Interviewer: The target is the dinitrogenase iron-molybdenum cofactor biosynthesis domain-containing protein from Thermocladium.

Target sequence: MRVAVFQSAIYVASLESARQIAVFEVGGEARQVQVLPNPALSAISTSMKGVIAMQKAIELGVDAVIVTRMGSECEKVARGRGVKVVTVKEGTRVSDALRGIH

Starting minibinder: SNYFPEKYIRENADILYDAMVEIYRGKPDESEENLSPGVNKHIDEAVEKALAKDPNLDREKARKEFIKFLFEHKEEFLEQIKLSQ

Predicted structure:
């Protein structure tokens, strides 16, 4: 199972404001396989940030995304593409969020 | 009191990550007591952002808490930096 975590350092963050996307392979354990900049941060328009971030997650071929917040339009896009949306509370550590997934 | 809410660490986590990038690039003798000017610049930036949101924060306490957080999570940050190459 491939999971994209939208993160700022060790914390899960929102789809639009996270500094990085971390990709994990989750089985018995979670193994971090890639970390890349969140392209939402380079978006010219605030209204496009969510779409740009979600499109990158889809390109990465993940089965799920983990965020603290996502706009409803992006949530619909994710579900329409078969990507599970996992929303966690503000302040959740990436490691804790990954323990809750399976 | 000397209370320091974790939310200020969380809100400045990206700046603290940048401080760790400087530690990764720097010499191996970085420590909580002996930080390079580049590392100090990022820590001071985080302190100023926290004070801008809450001017009642203790500057020295905030600085100490940011440094403590940075070194407490040093290995996790370094792993993230290595994988971001």
């Amino acid at each position: 199972m491939r999971v994209a975590v939208f993160q700022s350092a060790i914390y899960v963050a929102s789809l639009e404001s996270a500094r990085q996307i971390a990709v994990f392979e989750v089985g018995g354990e979670a193994r971090q396989v890639q970390v890349l900049p969140n392209p939402a941060l380079s978006a010219i328009s605030t209204s496009m940030k969510g779409v740009i971030a979600m499109q990158k997650a889809i390109e990465l071929g993940v089965d799920a995304v983990i965020v603290t917040r996502m706009g409803s339009e992006c949530e619909k896009v994710a579900r329409g593409r078969g990507v599970k949306v996992v929303t966690v509370k503000e302040g959740t550590r990436v490691s804790d969020a990954l323990r809750g997934i399976h | 009191s000397n209370y320091f809410p974790e939310k200020y660490i969380r809100e400045n986590a990206d700046i603290l990550y940048d401080a760790m990038v400087e530690i990764y690039r720097g010499k191996p003798d970085e420590s909580e007591e002996n930080l390079s000017p580049g590392v100090n610049k990022h820590i001071d930036e985080a302190v100023e952002k926290a004070l801008a949101k809450d001017p009642n924060l203790d500057r020295e306490k905030a600085r100490k808490e940011f440094i403590k957080f940075l070194f407490e999570h040093k290995e996790e940050f370094l792993e993230q930096i290595k994988l971001s190459q």

Designer: Every structure and outcome here is a computed prediction, untested by experiment.

Interviewer: The first design changes the binder by R10Y, F69W and L83M. R10 lies against target Y11 and G91, F69 against target I10 and Y11, and L83 against target Q32 and V35. What happens?

Designer: It far outperforms the start in silico and becomes the incumbent. Y10 adds target E90 to the old contacts, W69 covers target A9 and I10, and M83 keeps target V35. An aromatic ring may suit the loop surface around target Y11, but no change can be credited individually.

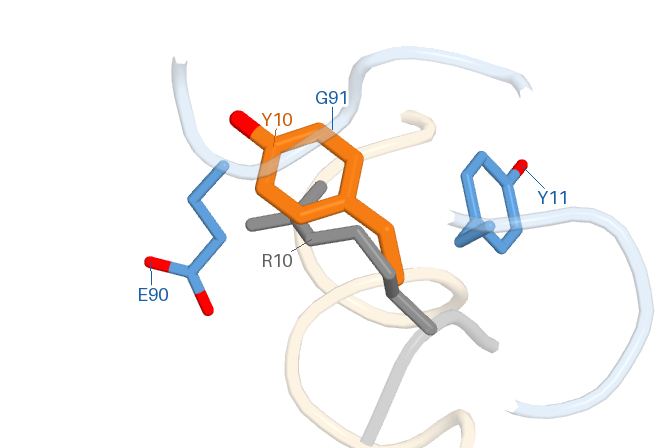
R10Y beside target Y11, E90 and G91, with the old side chain gray, the new one orange and target residues blue. Dashes in these pictures mark polar contacts in a single prediction; the discussion ignores those that don't recur across predictions.

Interviewer: Next come Y17W and Q80G. Binder Y17 touches target R19 and hydrogen-bonds to target Q20, while binder Q80 hydrogen-bonds to target Q32.

Designer: This is predicted to bind far worse, and no reliable placement emerges. Tryptophan may be too bulky, or glycine may loosen the third helix.

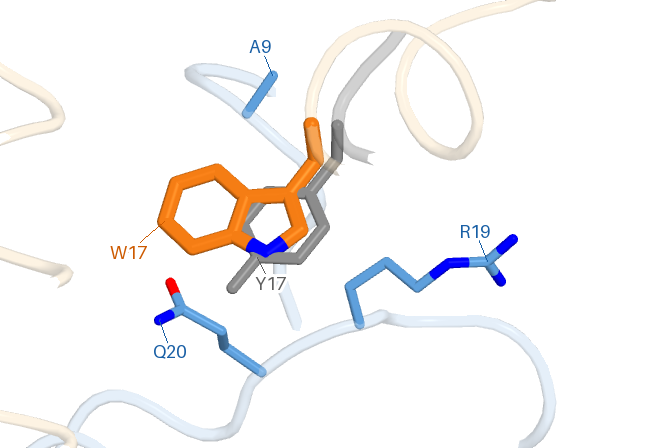
Y17W with target A9, R19 and Q20.

Interviewer: What about A13T, M83T and S84W? Binder A13 nestles against target S8 and Y11, M83 meets target V35, and S84 meets target V35 and L36.

Designer: The design is far inferior by the score, and its docking is uncertain. Threonine's branched side chain tends to disfavor helices, and tryptophan needs room, so any of these could be responsible.

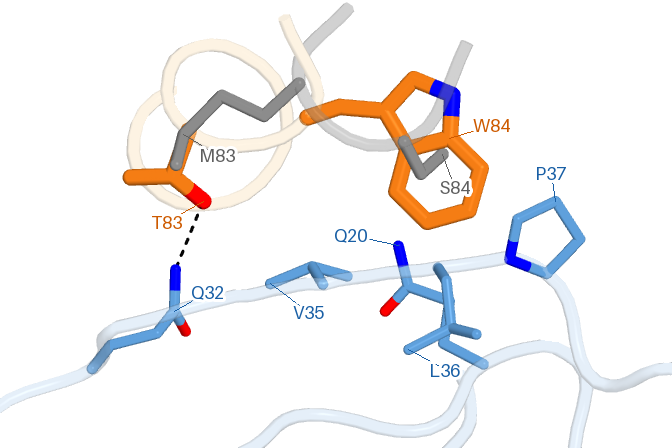
S84W and M83T with target Q20, Q32, V35, L36 and P37.

Interviewer: Now E6R and S84D. Binder E6 hydrogen-bonds to target Y11 and forms a salt bridge with target R93. S84 rests on target V35 and L36.

Designer: It underperforms badly in silico, and the binder shifts. R6 finds no lasting partner, while D84 only grazes target Q20 and Q32. Reversing the charge opposite target R93 plausibly hurts, as might putting an acid beside nonpolar residues.

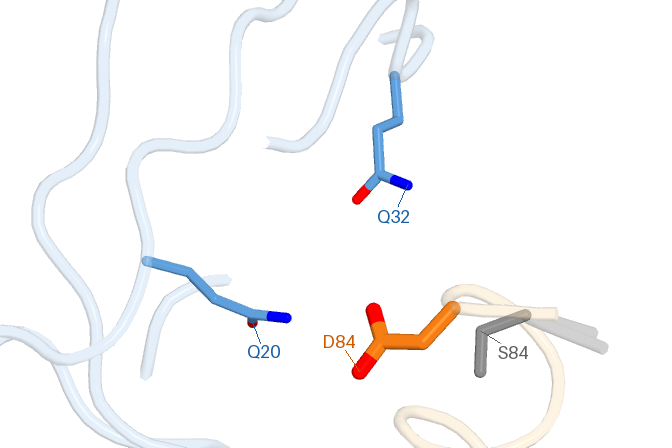
S84D near target Q20 and Q32, with the old binder overlaid on the new pose.

Interviewer: And E11F, Y17W and M83F? Binder E11 just brushes target E90, Y17 lies along target R19 and Q20, and M83 touches target V35.

Designer: Predicted binding is much worse, with no trustworthy arrangement of the complex. Y17W appears in another losing design, which makes its bulk a suspect without isolating it.

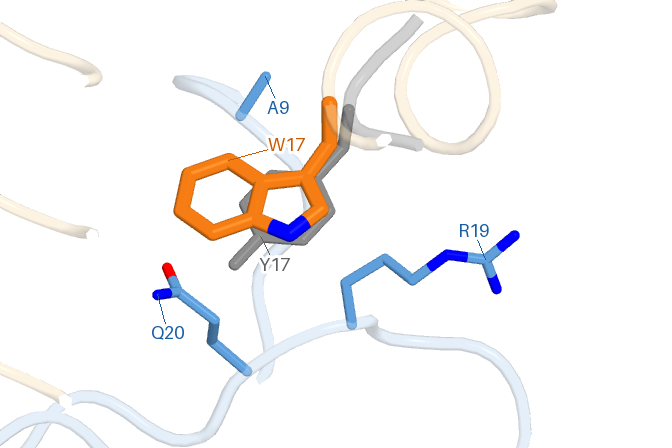
Y17W shown against target A9, R19 and Q20.

Interviewer: Take A13I alone, in the first helix, where the alanine faces target S8 and Y11.

Designer: By the score, it is far inferior. I13 keeps those neighbors and adds target A9, so the contacts alone don't explain the loss. My inference is that the helix sits so close to this loop that a larger side chain crowds it.

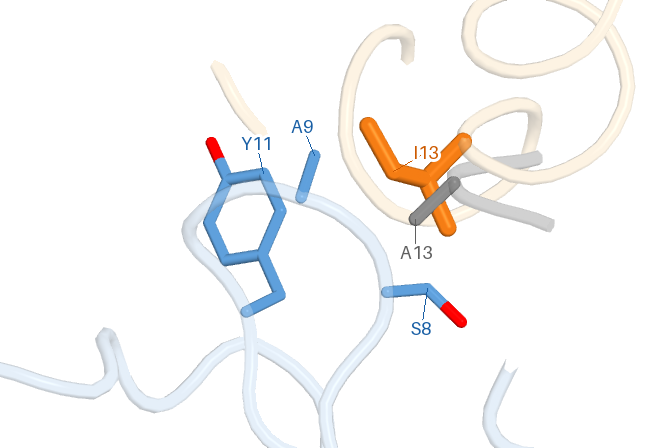
A13I with target S8, A9 and Y11.

Interviewer: How do D18W, F77M and S84R fare? Binder D18 makes a salt bridge with target R19, F77 covers target A9 and I10, and S84 adjoins target V35 and L36.

Designer: They greatly underperform the incumbent in silico, leaving the binder's position unresolved. Removing an acid and adding an arginine near target R19 could be electrostatically costly, though the changes aren't separated.

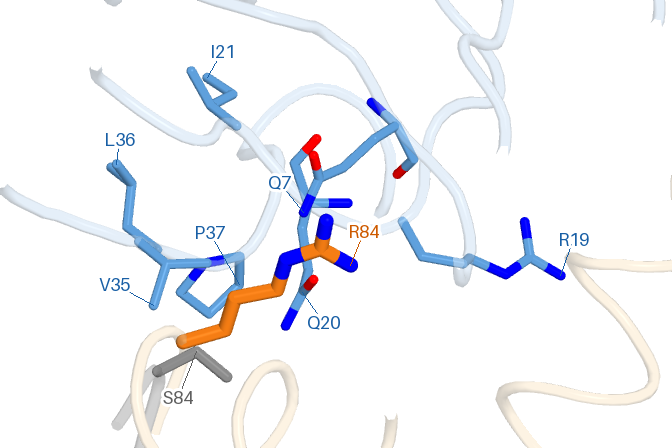
S84R overlaid on the earlier pose, near target R19, Q20, V35 and L36.

Interviewer: Then E6Q, D14Q and S84L. Binder E6 engages target Y11 and R93, D14 hydrogen-bonds to target S8 and touches target R19, and S84 borders target V35 and L36.

Designer: The prediction is for much worse binding, without a dependable docked structure. Glutamine can hydrogen-bond but carries no charge, so attraction to the target's arginines probably fades. The leucine may also contribute.

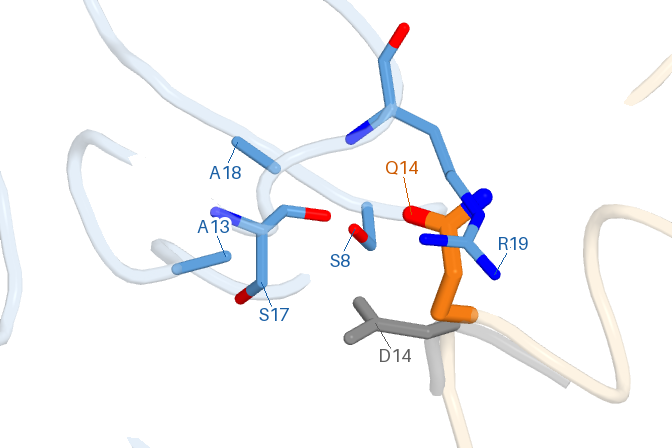
D14Q overlaid on the earlier pose, near target S8, S17 and R19.

Interviewer: What does I81V do? That binder isoleucine makes only glancing contact with target Q20.

Designer: The design is level by the score, so the incumbent stays. Valine is just as peripheral, suggesting that the missing carbon does little for the interface.

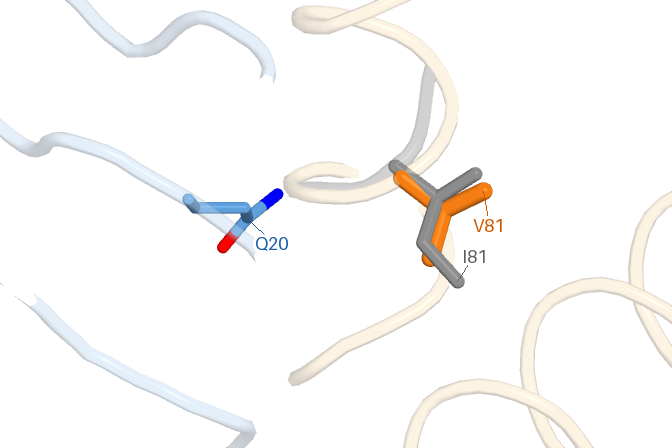
I81V beside target Q20.

Interviewer: Next are Y17F and W69F. Binder Y17 leans on target R19 and hydrogen-bonds to target Q20, while W69 sits over target A9 and I10.

Designer: This design is predicted to bind better and takes over as incumbent. F17 touches both target residues without the hydrogen bond, and the restored F69 reaches target Y11 as well as A9 and I10. The smaller ring at 69 may fit that loop more neatly, although the changes come as a pair.

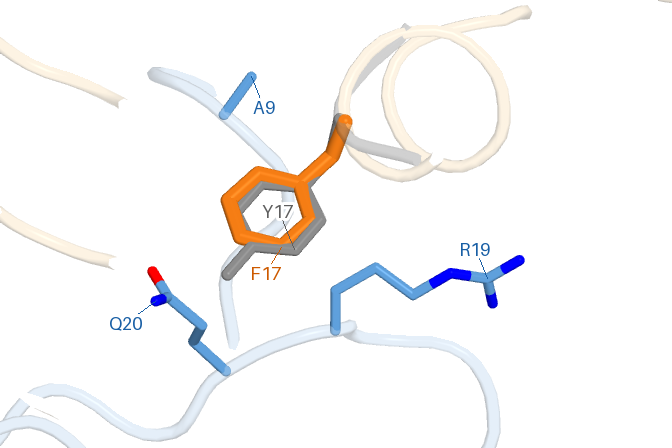
Y17F with target A9, R19 and Q20.

Interviewer: And F77L? This phenylalanine in the binder's third helix contacts target A9 and I10.

Designer: Leucine outperforms it in silico and is carried forward. L77 touches only target A9, so the gain doesn't come from added contacts. Perhaps a smaller hydrophobic side chain lets the helix settle more comfortably against the loop.

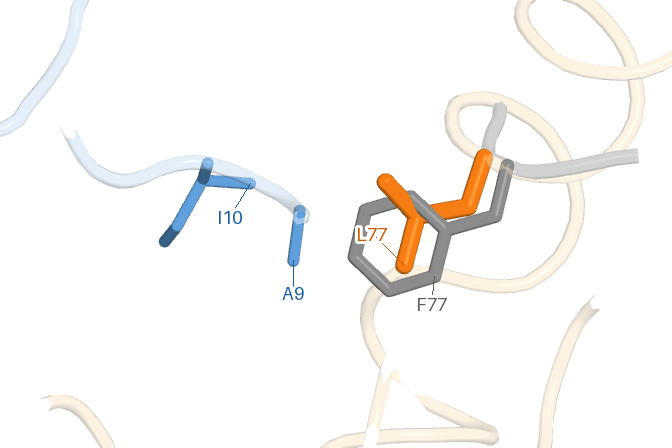
F77L with target A9 and I10.

Interviewer: Consider E6F, Y10F and Q80K. Binder E6 holds target Y11 and R93, Y10 spans target Y11, E90 and G91, and Q80 hydrogen-bonds with target Q20 and Q32.

Designer: The result is far inferior by the score. F10 retains tyrosine's contacts, and K80 trades target Q32 for Q7, A9 and I10, but F6 has no stable contact. Losing the glutamate's salt bridge and hydrogen bond is a likely cost.

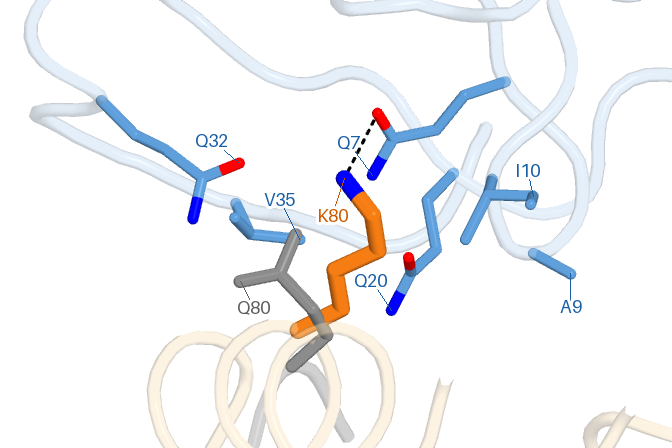
Q80K among target Q7, A9, I10, Q20, Q32 and V35.

Interviewer: What about F17Y by itself? In the incumbent, F17 lies against target A9, R19 and Q20.

Designer: Predicted binding is about the same, and F17 stays. Tyrosine regains the hydrogen bond to target Q20 but loses target A9. The hydroxyl seems optional, which hints that W69F drove the earlier paired gain.

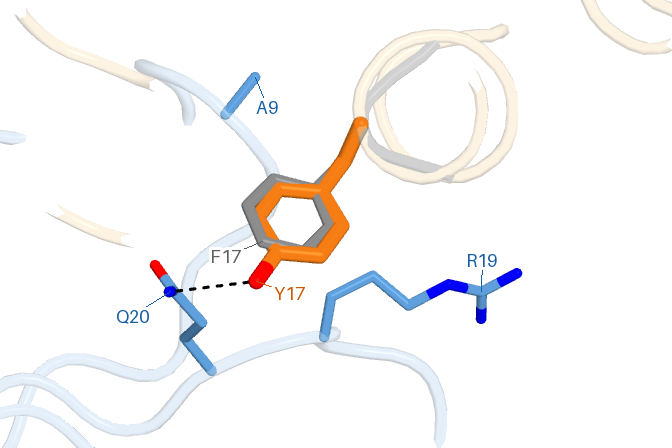
F17Y with target A9, R19 and Q20.

Interviewer: Now D14Y, F17S and S84W. Binder D14 touches target R19, F17 covers target A9, R19 and Q20, and S84 meets target V35 and L36.

Designer: In silico, it underperforms by a wide margin. Y14 adds target L41, S17 keeps only a hydrogen bond to target Q20, and W84 moves onto target R19, Q20 and P37. Binder Q80 also loses its bonds to target Q20 and Q32. The new contacts apparently cannot make up for the lost acid, ring and bonds.

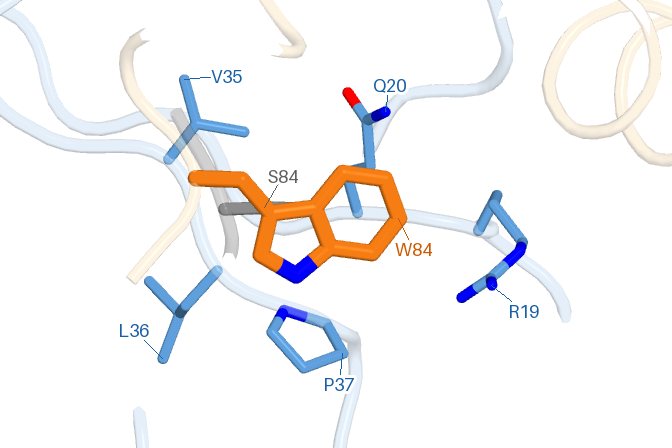
S84W with target R19, Q20, V35, L36 and P37.

Interviewer: And Q80S, replacing the glutamine that hydrogen-bonds with target Q20 and Q32?

Designer: It ties by the score, leaving the incumbent in place. Serine still bonds to target Q20, so the link to target Q32 looks dispensable.

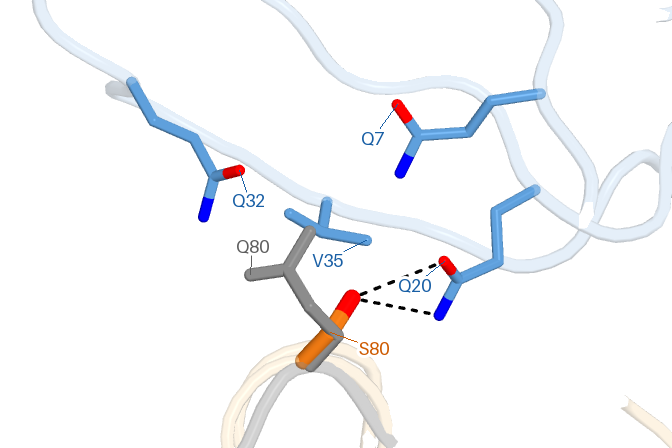
Q80S with target Q7, Q20, Q32 and V35.

Interviewer: How about I9V, A13M and F17Y? Binder I9 rests on target Y11, A13 on target S8 and Y11, and F17 on target A9, R19 and Q20.

Designer: That combination is predicted to bind far worse. V9 scarcely reaches target Y11, M13 adds target A9, and Y17 hydrogen-bonds to target Q20. Since F17Y alone is neutral, I suspect crowding at 13, thinner packing at 9, or both.

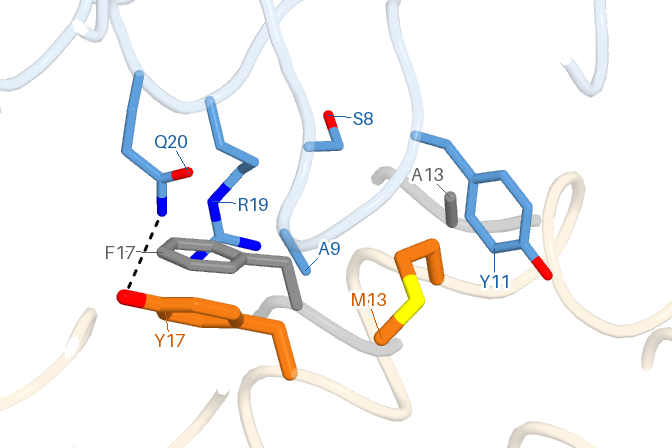
F17Y and A13M with target S8, A9, Y11, R19 and Q20.

Interviewer: Then E6G and A13W. Binder E6 pairs with target Y11 and R93, and A13 tucks against target S8 and Y11.

Designer: It is greatly inferior by the score, and the binder changes position. G6 has no consistent contact, and W13 merely skims target A9. This fits both a lost polar anchor and too much bulk beside the loop.

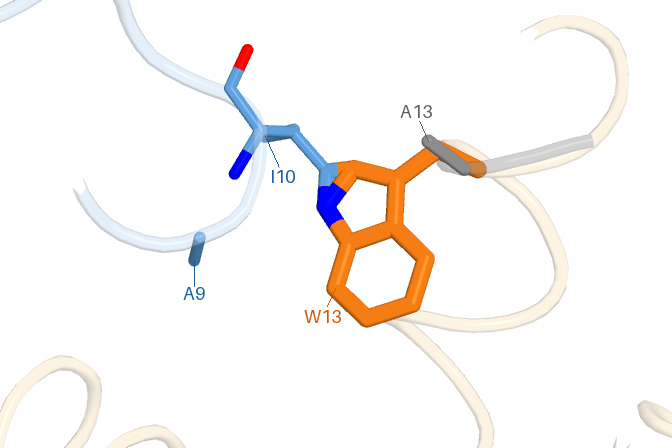
A13W near target A9 and I10, with the old binder overlaid on the new pose.

Interviewer: Which design comes out best overall?

Designer: The one carrying R10Y, Y17F, F77L and L83M, with F69 restored. It far outperforms the start in silico, and its interface is confidently predicted.

Final sequence: SNYFPEKYIYENADILFDAMVEIYRGKPDESEENLSPGVNKHIDEAVEKALAKDPNLDREKARKEFIKFLFEHKEELLEQIKMSQ

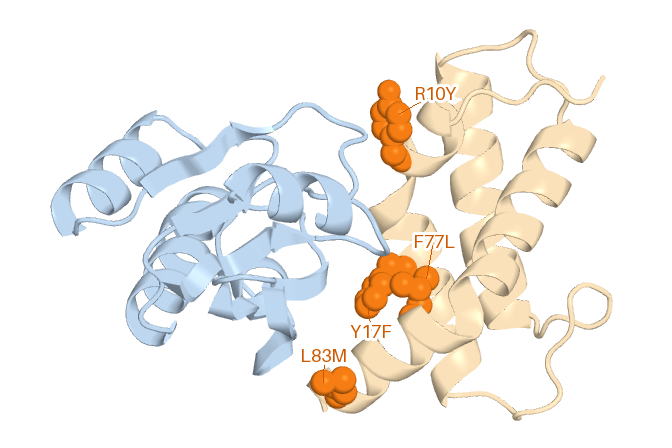
The final complex, with the target pale blue, the binder pale orange and side chains that differ from the start as orange spheres.

Interviewer: What does this target want from a binder?

Designer: The predictions favor a close, largely hydrophobic fit around the target loop from S8 to Y11. On the binder, that means I9 and aromatic Y10 against target Y11, a small alanine at 13, phenylalanine at 69, H73 beside target I10, and leucine rather than phenylalanine at 77. Position 17 takes phenylalanine or tyrosine over target R19 and Q20.

They also favor acids facing the target's arginines: binder E6 at target R93, and binder D14 and D18 at target R19. Binder M83 and the small S84 cover the target strand at V35 and L36, while position 80 tolerates serine and 81 valine.

The changes to avoid are enlarging 13 or 84, removing those acids, and putting tryptophan at 17. Of these, only enlargement at 13 is tested alone, so the other warnings are less certain.